The starting design is an antibody Fv modelled against a killer toxin-like beta/gamma crystallin domain-containing protein from Streptomycetaceae. Its heavy chain (HC) and light chain (LC) sit across a patch of strands and adjoining loops.

Target: MNLTRKLAAGAIAAGLTTVGVLAATPASATVVNSTCNLSSVVTVHYGSPTDHTYCYVWDGGPANEGWMNIQGSTRVCSNSYTGWVRGTSGTTYPFSRNWCTATQGETLNLIHFTGN

Starting design: VH: EVQLLESGGGLVQPGGSLRLSCAASGFTFSDYHMSWVRQAPGKGLEWVSSIFRSSDFIYYADSVKGRFTISRDNSKNTLYLQMNSLRAEDTAVYYCARINGWSENDDGFGDVWGQGTTVTVSS VL: QAVLTQPASLSASPGASASLTCTLRSGLNVGFYWIYWYQQKPGSPPQYLLRYNSDSIKQQGSGVPSRFSGSKDASANAGILLISGLQSEDEADYYCMIYHKNAYVFGGGTKLTVL

Here is the predicted structure of the unmutated complex.
Amino acid sequence: MNLTRKLAAGAIAAGLTTVGVLAATPASATVVNSTCNLSSVVTVHYGSPTDHTYCYVWDGGPANEGWMNIQGSTRVCSNSYTGWVRGTSGTTYPFSRNWCTATQGETLNLIHFTGN
Amino acid sequence: EVQLLESGGGLVQPGGSLRLSCAASGFTFSDYHMSWVRQAPGKGLEWVSSIFRSSDFIYYADSVKGRFTISRDNSKNTLYLQMNSLRAEDTAVYYCARINGWSENDDGFGDVWGQGTTVTVSS
Amino acid sequence: QAVLTQPASLSASPGASASLTCTLRSGLNVGFYWIYWYQQKPGSPPQYLLRYNSDSIKQQGSGVPSRFSGSKDASANAGILLISGLQSEDEADYYCMIYHKNAYVFGGGTKLTVL
């Protein structure tokens, strides 16, 4: 099952995260993949023993969600954003300023921003 | 010196209420998540509740959901636990703990604990 | 089904080693968890000892002697606290803890007696 264009890249898609063009849904997607070396970024870690990352930014707009497919996730970290990622179990894993939350190997399918 | 000091424990009848406080000093309270952990007489440790530094995320153990409310006042460097509908099994020493471990390689954990305040629920 | 299981008691002689186990419930994989260890002496709050994820990702608590160490036994699905060179002051209750689904989950604790 493919994800929508809005955060279509999953955990298996290696390593390159760029700030991309807006994803389609909701009507203007303001949650995008990005590089990880930003002062405002959410970093999702996955894989073992090699650590891989996927990074997300949000411009504060009304489109505050993005789909993902990150298997074998280990933690979600944020330097400034507040929100959560959701696992396929339905469990939400919070991120907040300068904090990481472990995700215990779960496949993540959604990121939701609440503040910046 | 980092210190946490709990207060507000006492003897209460079943169905009653108590409000616990935890006064923090020696560190920037608003930078840390906080938790309550309890220990019944002769028993092990049981996590009760946690609250994020901005109060934006709050979690409870199943045994206390709907009866206990955690809160904090960052301007007063104080953590609270409002305990309602108390039961005999709530009898315990209640510890407040600072949650440390901010890093890419850490889940957070109680690194500094108070001395505890005793709650006894008995007729 | 308890999330973490610890033996209730363990005895060992001064100078010997004690190996304290913390077993995760079936369905959980110790490889995805930091294992946190706490010491508690009678009448005192728990004290943080150390945390262990792997040999390259671990942390000793401030002032905790190097004779305390952590490891994992993947085949047993367990975290391990090893105390070598046991001293009489090591007699205490020892708790393991994990962060699991937004909760801090403690084991039942092991009473270590140094005889």

Numbering is sequential along each chain, and binder residues carry an HC or LC label. HC H33, F52, I99 and W102 gather around target W99, while HC F52, F57 and Y59 cover target P94. HC R53 meets target R97, and CDR-H3 hydrogen-bonds to target R75. LC F32, Y33 and Y99 surround target Q104.

Nothing here is measured: the structures are predicted, and each effect on binding is a judgment drawn from how a model scores the interface.

## Trial 1: HC S54D

HC S54D, in CDR-H2, is far superior to the start by the score. The serine has no stable partner, whereas the aspartate forms a salt bridge with target R97. That loop arginine also lies close to the positive HC R53, so a negative charge here plausibly offsets repulsion as well. This variant becomes the working design.

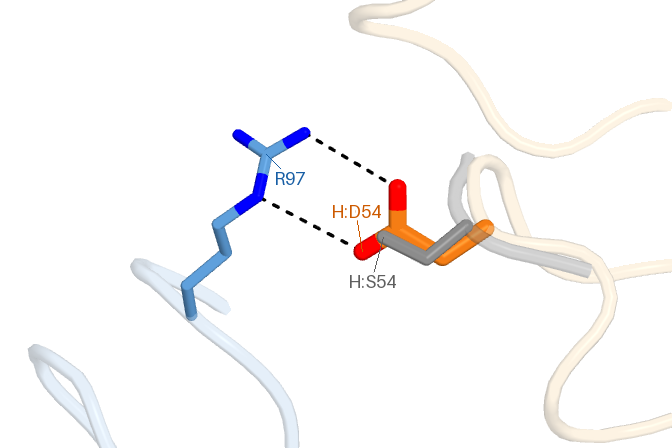
HC S54D beside target R97, with the old side chain in gray, the new one in orange and the target in blue. Only one of the repeated predictions is pictured each time, with dashes for its possible hydrogen bonds; the text counts only contacts that most of the models share.

## Trial 2: HC F57M + G101Y + S103L

Together, HC F57M + G101Y + S103L are predicted to be strongly deleterious. Beforehand, HC F57 in CDR-H2 rests on target T82, G83 and P94, while HC G101 and S103 in CDR-H3 graze target W99 and C100, respectively. The variant cannot be placed reliably. Losing the flat ring or crowding CDR-H3 could be responsible, but no single swap can be blamed, and none is kept.

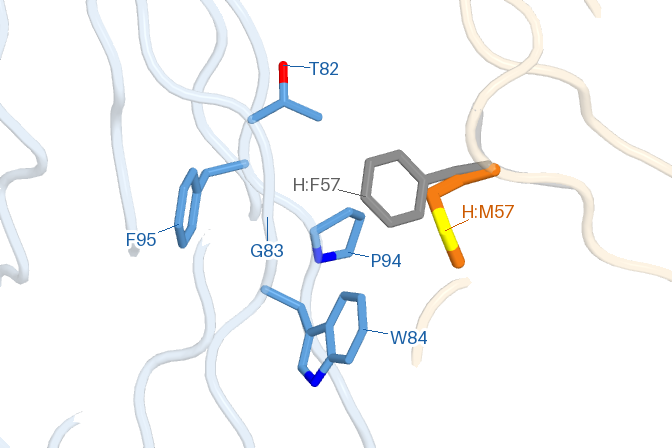
HC F57M, overlaid on the earlier pose, near target T82, G83, W84, P94 and F95.

## Trial 3: HC S103K

The swap HC S103K is predicted to be beneficial. Where serine only brushes target C100, lysine lies against target N98. Its longer side chain probably reaches strand surface that serine cannot, and no salt bridge appears. It joins HC S54D in the working design.

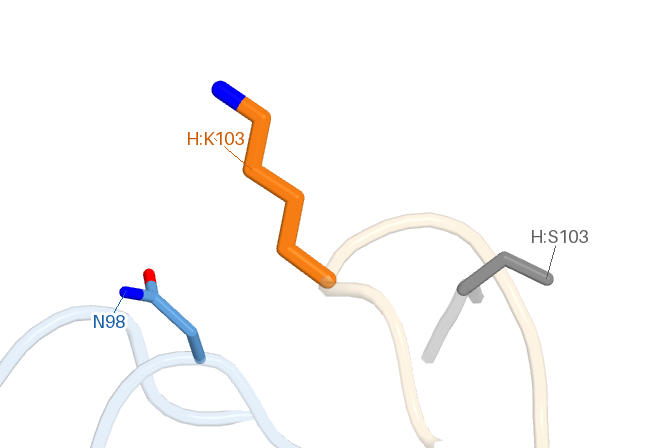
HC S103K next to target N98.

## Trial 4: HC H33R + HC G101M + LC Y99F

By the score, HC H33R + HC G101M + LC Y99F is far inferior to the working design. In CDR-H1, arginine keeps the histidine's contact with target W99 and adds a hydrogen bond to target S96. Methionine presses on target W99 and C100, where glycine made scant contact. In CDR-L3, phenylalanine retains target T101 and the backbone hydrogen bond to target Q104, but loses target A102. These contacts do not explain so large a drop, and all three swaps are discarded.

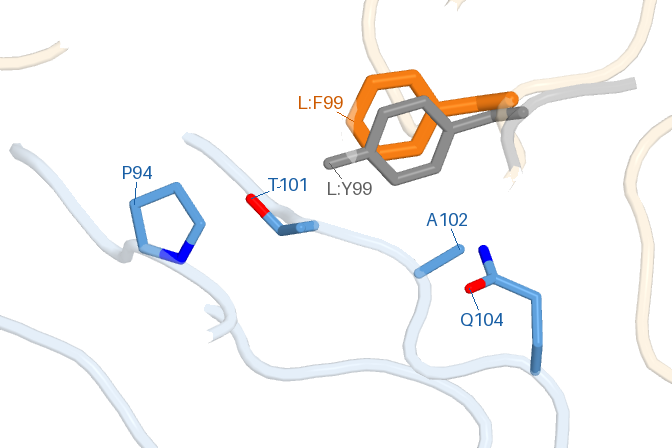
LC Y99F among target P94, T101, A102 and Q104.

## Trial 5: LC K101W

A large deleterious effect is predicted for LC K101W in CDR-L3. Both residues lean on target T91 and make a backbone hydrogen bond to target Q104, so the contacts offer no explanation. The lost positive charge or the bulk of the indole may matter. The lysine stays.

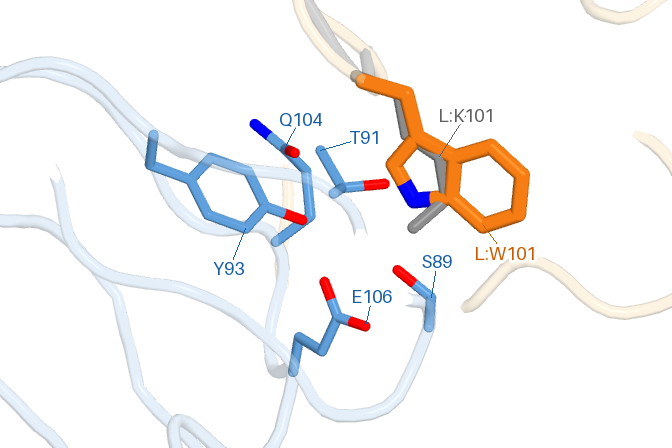
LC K101W with target S89, T91, Y93, Q104 and E106.

## Trial 6: HC Y59I

HC Y59I gives a variant that is much inferior by the score. The CDR-H2 tyrosine lies against target P94, and with isoleucine the model finds no trustworthy arrangement of the complex. Aromatic faces stack well on proline rings, which a branched aliphatic side chain may fail to mimic. The tyrosine is retained.

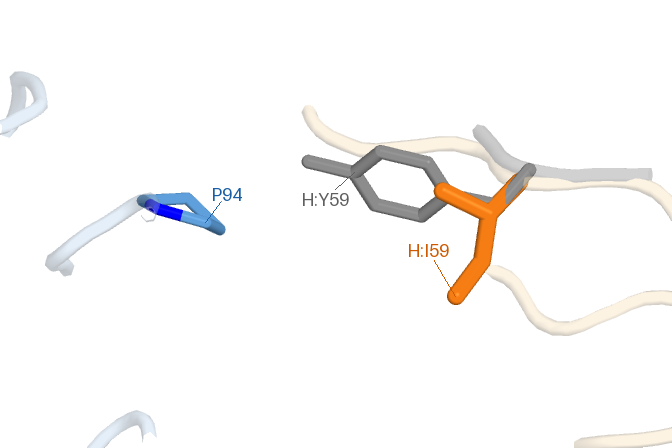
HC Y59I, superimposed on the earlier pose, beside target P94.

## Trial 7: HC F52L

Also in CDR-H2, HC F52L is predicted to be highly deleterious. Phenylalanine spans target P94, S96 and W99, linking the proline and tryptophan patches. The leucine variant's placement is too uncertain to assign contacts. Leucine is hydrophobic too, so the ring's breadth and shape seem to be what counts. The swap is dropped.

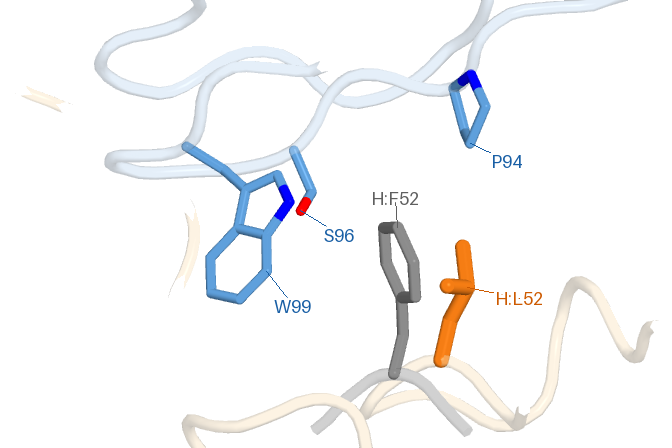
HC F52L with target P94, S96 and W99.

## Trial 8: LC Y99M

LC Y99M is inferior by the score. Tyrosine covers target T101 and A102 and makes a backbone hydrogen bond to target Q104. Methionine touches target Y93, A102 and Q104, giving up both that bond and the first of those strand contacts. New hydrogen bonds appear elsewhere, from HC H33 to target W99, HC G101 to target C100 and HC D107 to target A102, but apparently do not compensate. The working design is unchanged.

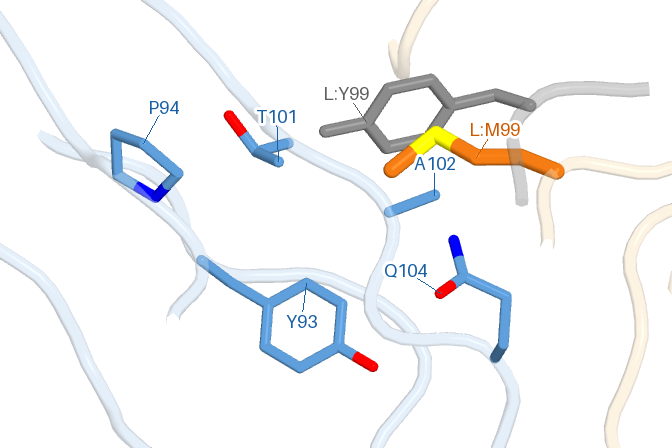
LC Y99M amid target Y93, P94, T101, A102 and Q104.

## Trial 9: HC I99T

The prediction for HC I99T, in CDR-H3, is strongly deleterious. Isoleucine sits against target W99, while the threonine variant yields no dependable binding geometry. Both side chains are beta-branched, but threonine is smaller and polar, which likely makes it a poorer partner for the indole. Isoleucine remains.

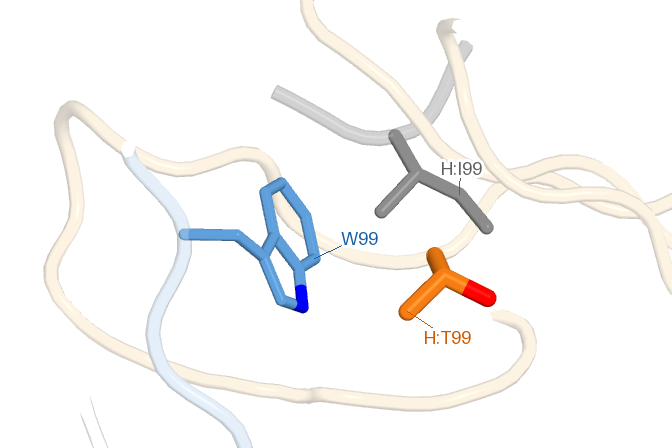
HC I99T alongside target W99.

## Trial 10: LC Y99H

LC Y99H is predicted to be deleterious. Histidine preserves the backbone hydrogen bond to target Q104 but loses the tyrosine's packing against target T101 and A102. Methionine also gives up target T101, suggesting that a large ring is useful for covering this strand. The swap is not carried forward.

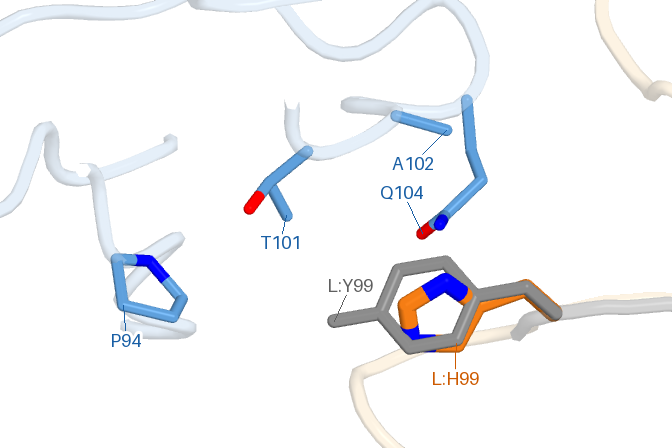
LC Y99H near target P94, T101, A102 and Q104.

## Trial 11: HC H33W

With HC H33W, the design is far inferior by the score. Histidine nestles against target W99, but the variant cannot be positioned with any certainty. A fused ring system may be too large for a site shared with several other binder side chains. The histidine stays.

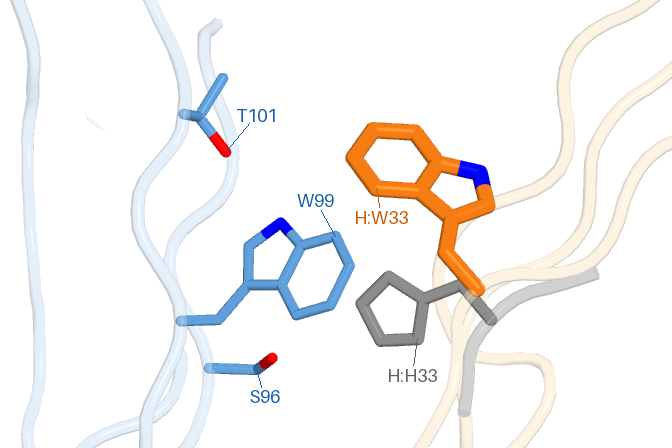
HC H33W, laid onto the earlier pose, with target S96, W99 and T101.

## Trial 12: HC N100A + D107V + G110I

The CDR-H3 combination HC N100A + D107V + G110I is predicted to be beneficial. HC D107 contacts target W99 in the working design, whereas valine settles against target R75, C100 and A102. HC A100 only skims target W99, as the asparagine does, and HC position 110 has no consistent target contact either way. A compact nonpolar side chain may suit these strand residues better than a carboxylate, although the valine is not tested alone. All three swaps enter the working design.

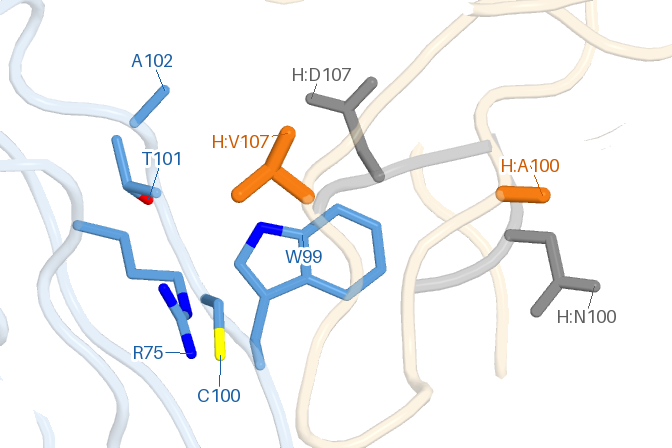
HC D107V and HC N100A with target R75, W99, C100, T101 and A102.

## Trial 13: HC H33S

HC H33S is predicted to be severely deleterious. Serine loses the histidine's hold on target W99 and finds no lasting replacement, and HC F52 also loses contact with target S96. Since both a smaller and a larger residue fare badly here, a medium-sized ring appears to fit best. The swap is set aside.

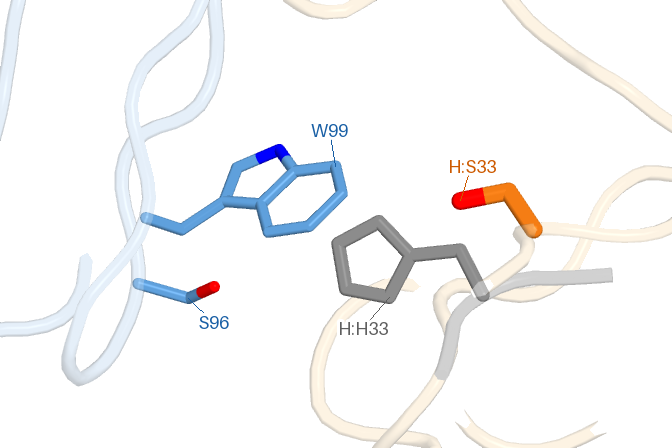
HC H33S near target S96 and W99.

## Trial 14: HC F52Y + HC E104M + LC K101N

The variant HC F52Y + HC E104M + LC K101N is inferior by the score. Tyrosine keeps target P94 and S96 and gains a hydrogen bond to target T101, but loses target W99. Methionine, like the CDR-H3 glutamate it replaces, merely grazes target R75, C77 and C100. Asparagine loosens the lysine's contact with target T91 and lacks its backbone hydrogen bond to target Q104. Either set of losses could outweigh the new bond, and none of the swaps is kept.

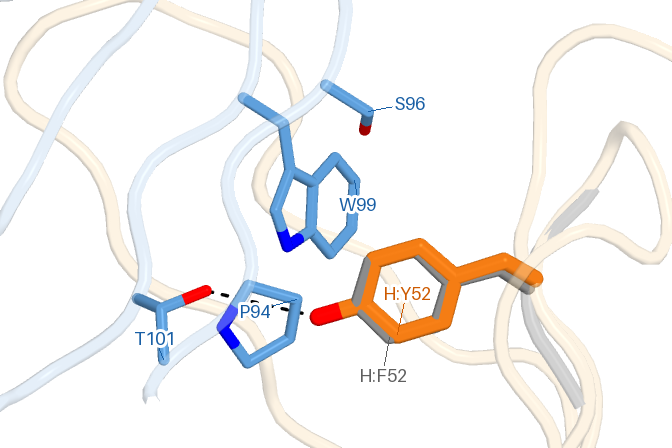
HC F52Y among target P94, S96, W99 and T101.

## Trial 15: LC F32Y

In CDR-L1, LC F32Y is predicted to be neutral. Either ring lies across target G72, T74, Q104 and G105, so the added hydroxyl seems tolerated without contributing. The working design keeps phenylalanine.

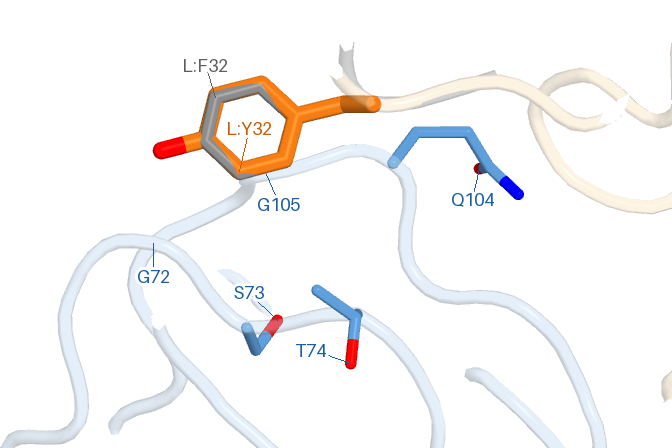
LC F32Y with target G72, S73, T74, Q104 and G105.

## Trial 16: LC Y33S

LC Y33S, also in CDR-L1, is about level with the working design by the score. Serine replaces the tyrosine's packing against target Q104 with a hydrogen bond. LC H100 gains a hydrogen bond to the same glutamine, while LC K101 loses its backbone bond to it. The exchanges may roughly cancel, and tyrosine is retained.

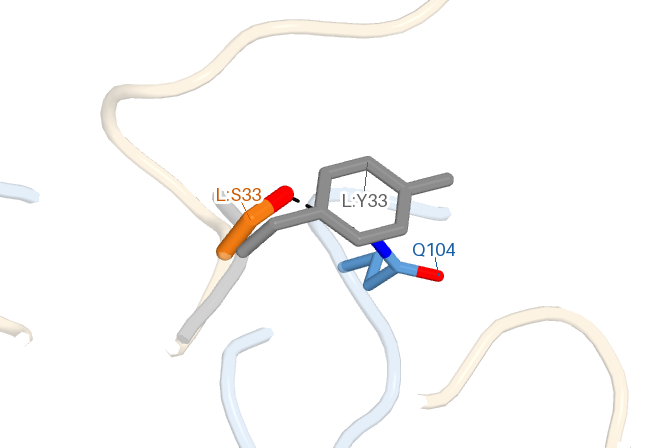
LC Y33S beside target Q104.

## The final design

The best design of the series carries HC S54D + N100A + S103K + D107V + G110I. It is far superior to the start by the score, and its interface is predicted with confidence.

Final design: VH: EVQLLESGGGLVQPGGSLRLSCAASGFTFSDYHMSWVRQAPGKGLEWVSSIFRDSDFIYYADSVKGRFTISRDNSKNTLYLQMNSLRAEDTAVYYCARIAGWKENDVGFIDVWGQGTTVTVSS VL: QAVLTQPASLSASPGASASLTCTLRSGLNVGFYWIYWYQQKPGSPPQYLLRYNSDSIKQQGSGVPSRFSGSKDASANAGILLISGLQSEDEADYYCMIYHKNAYVFGGGTKLTVL

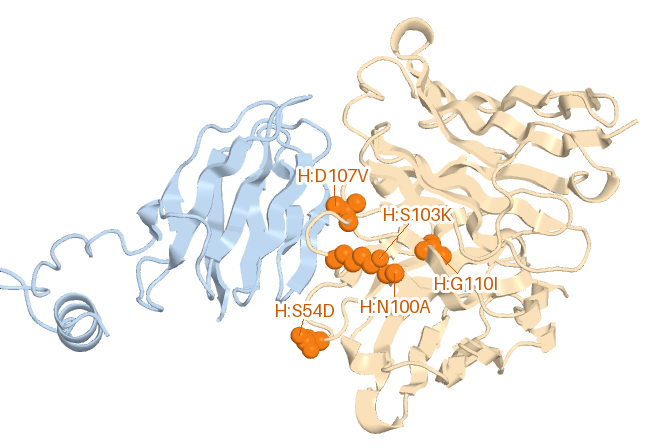
The final complex, with the target in pale blue, the binder in pale orange and the side chains that differ from the start as orange spheres.

## What the target wants

The predictions favor close, shape-matched cover for target W99 and P94. That means a medium-sized ring at HC H33, a branched hydrophobe at HC I99, and aromatics at HC F52 and Y59. HC F57 and W102 complete this surface, though neither is tested alone.

Beside target R97, they favor a negative charge at HC position 54. In CDR-H3, they prefer lysine to serine at HC position 103, and HC A100, V107 and I110 as a set, with the valine against the target strands.

Around target T101 and Q104, they favor keeping the aromatic LC Y99 and the long, basic LC K101. CDR-L1 looks more forgiving, accepting tyrosine at LC position 32 or serine at LC position 33.

The predictions argue against trading the rings over target P94 for aliphatic side chains, greatly resizing HC H33, making HC I99 small and polar, or putting tryptophan at LC position 101. They also caution against pursuing extra hydrogen bonds at the expense of existing packing.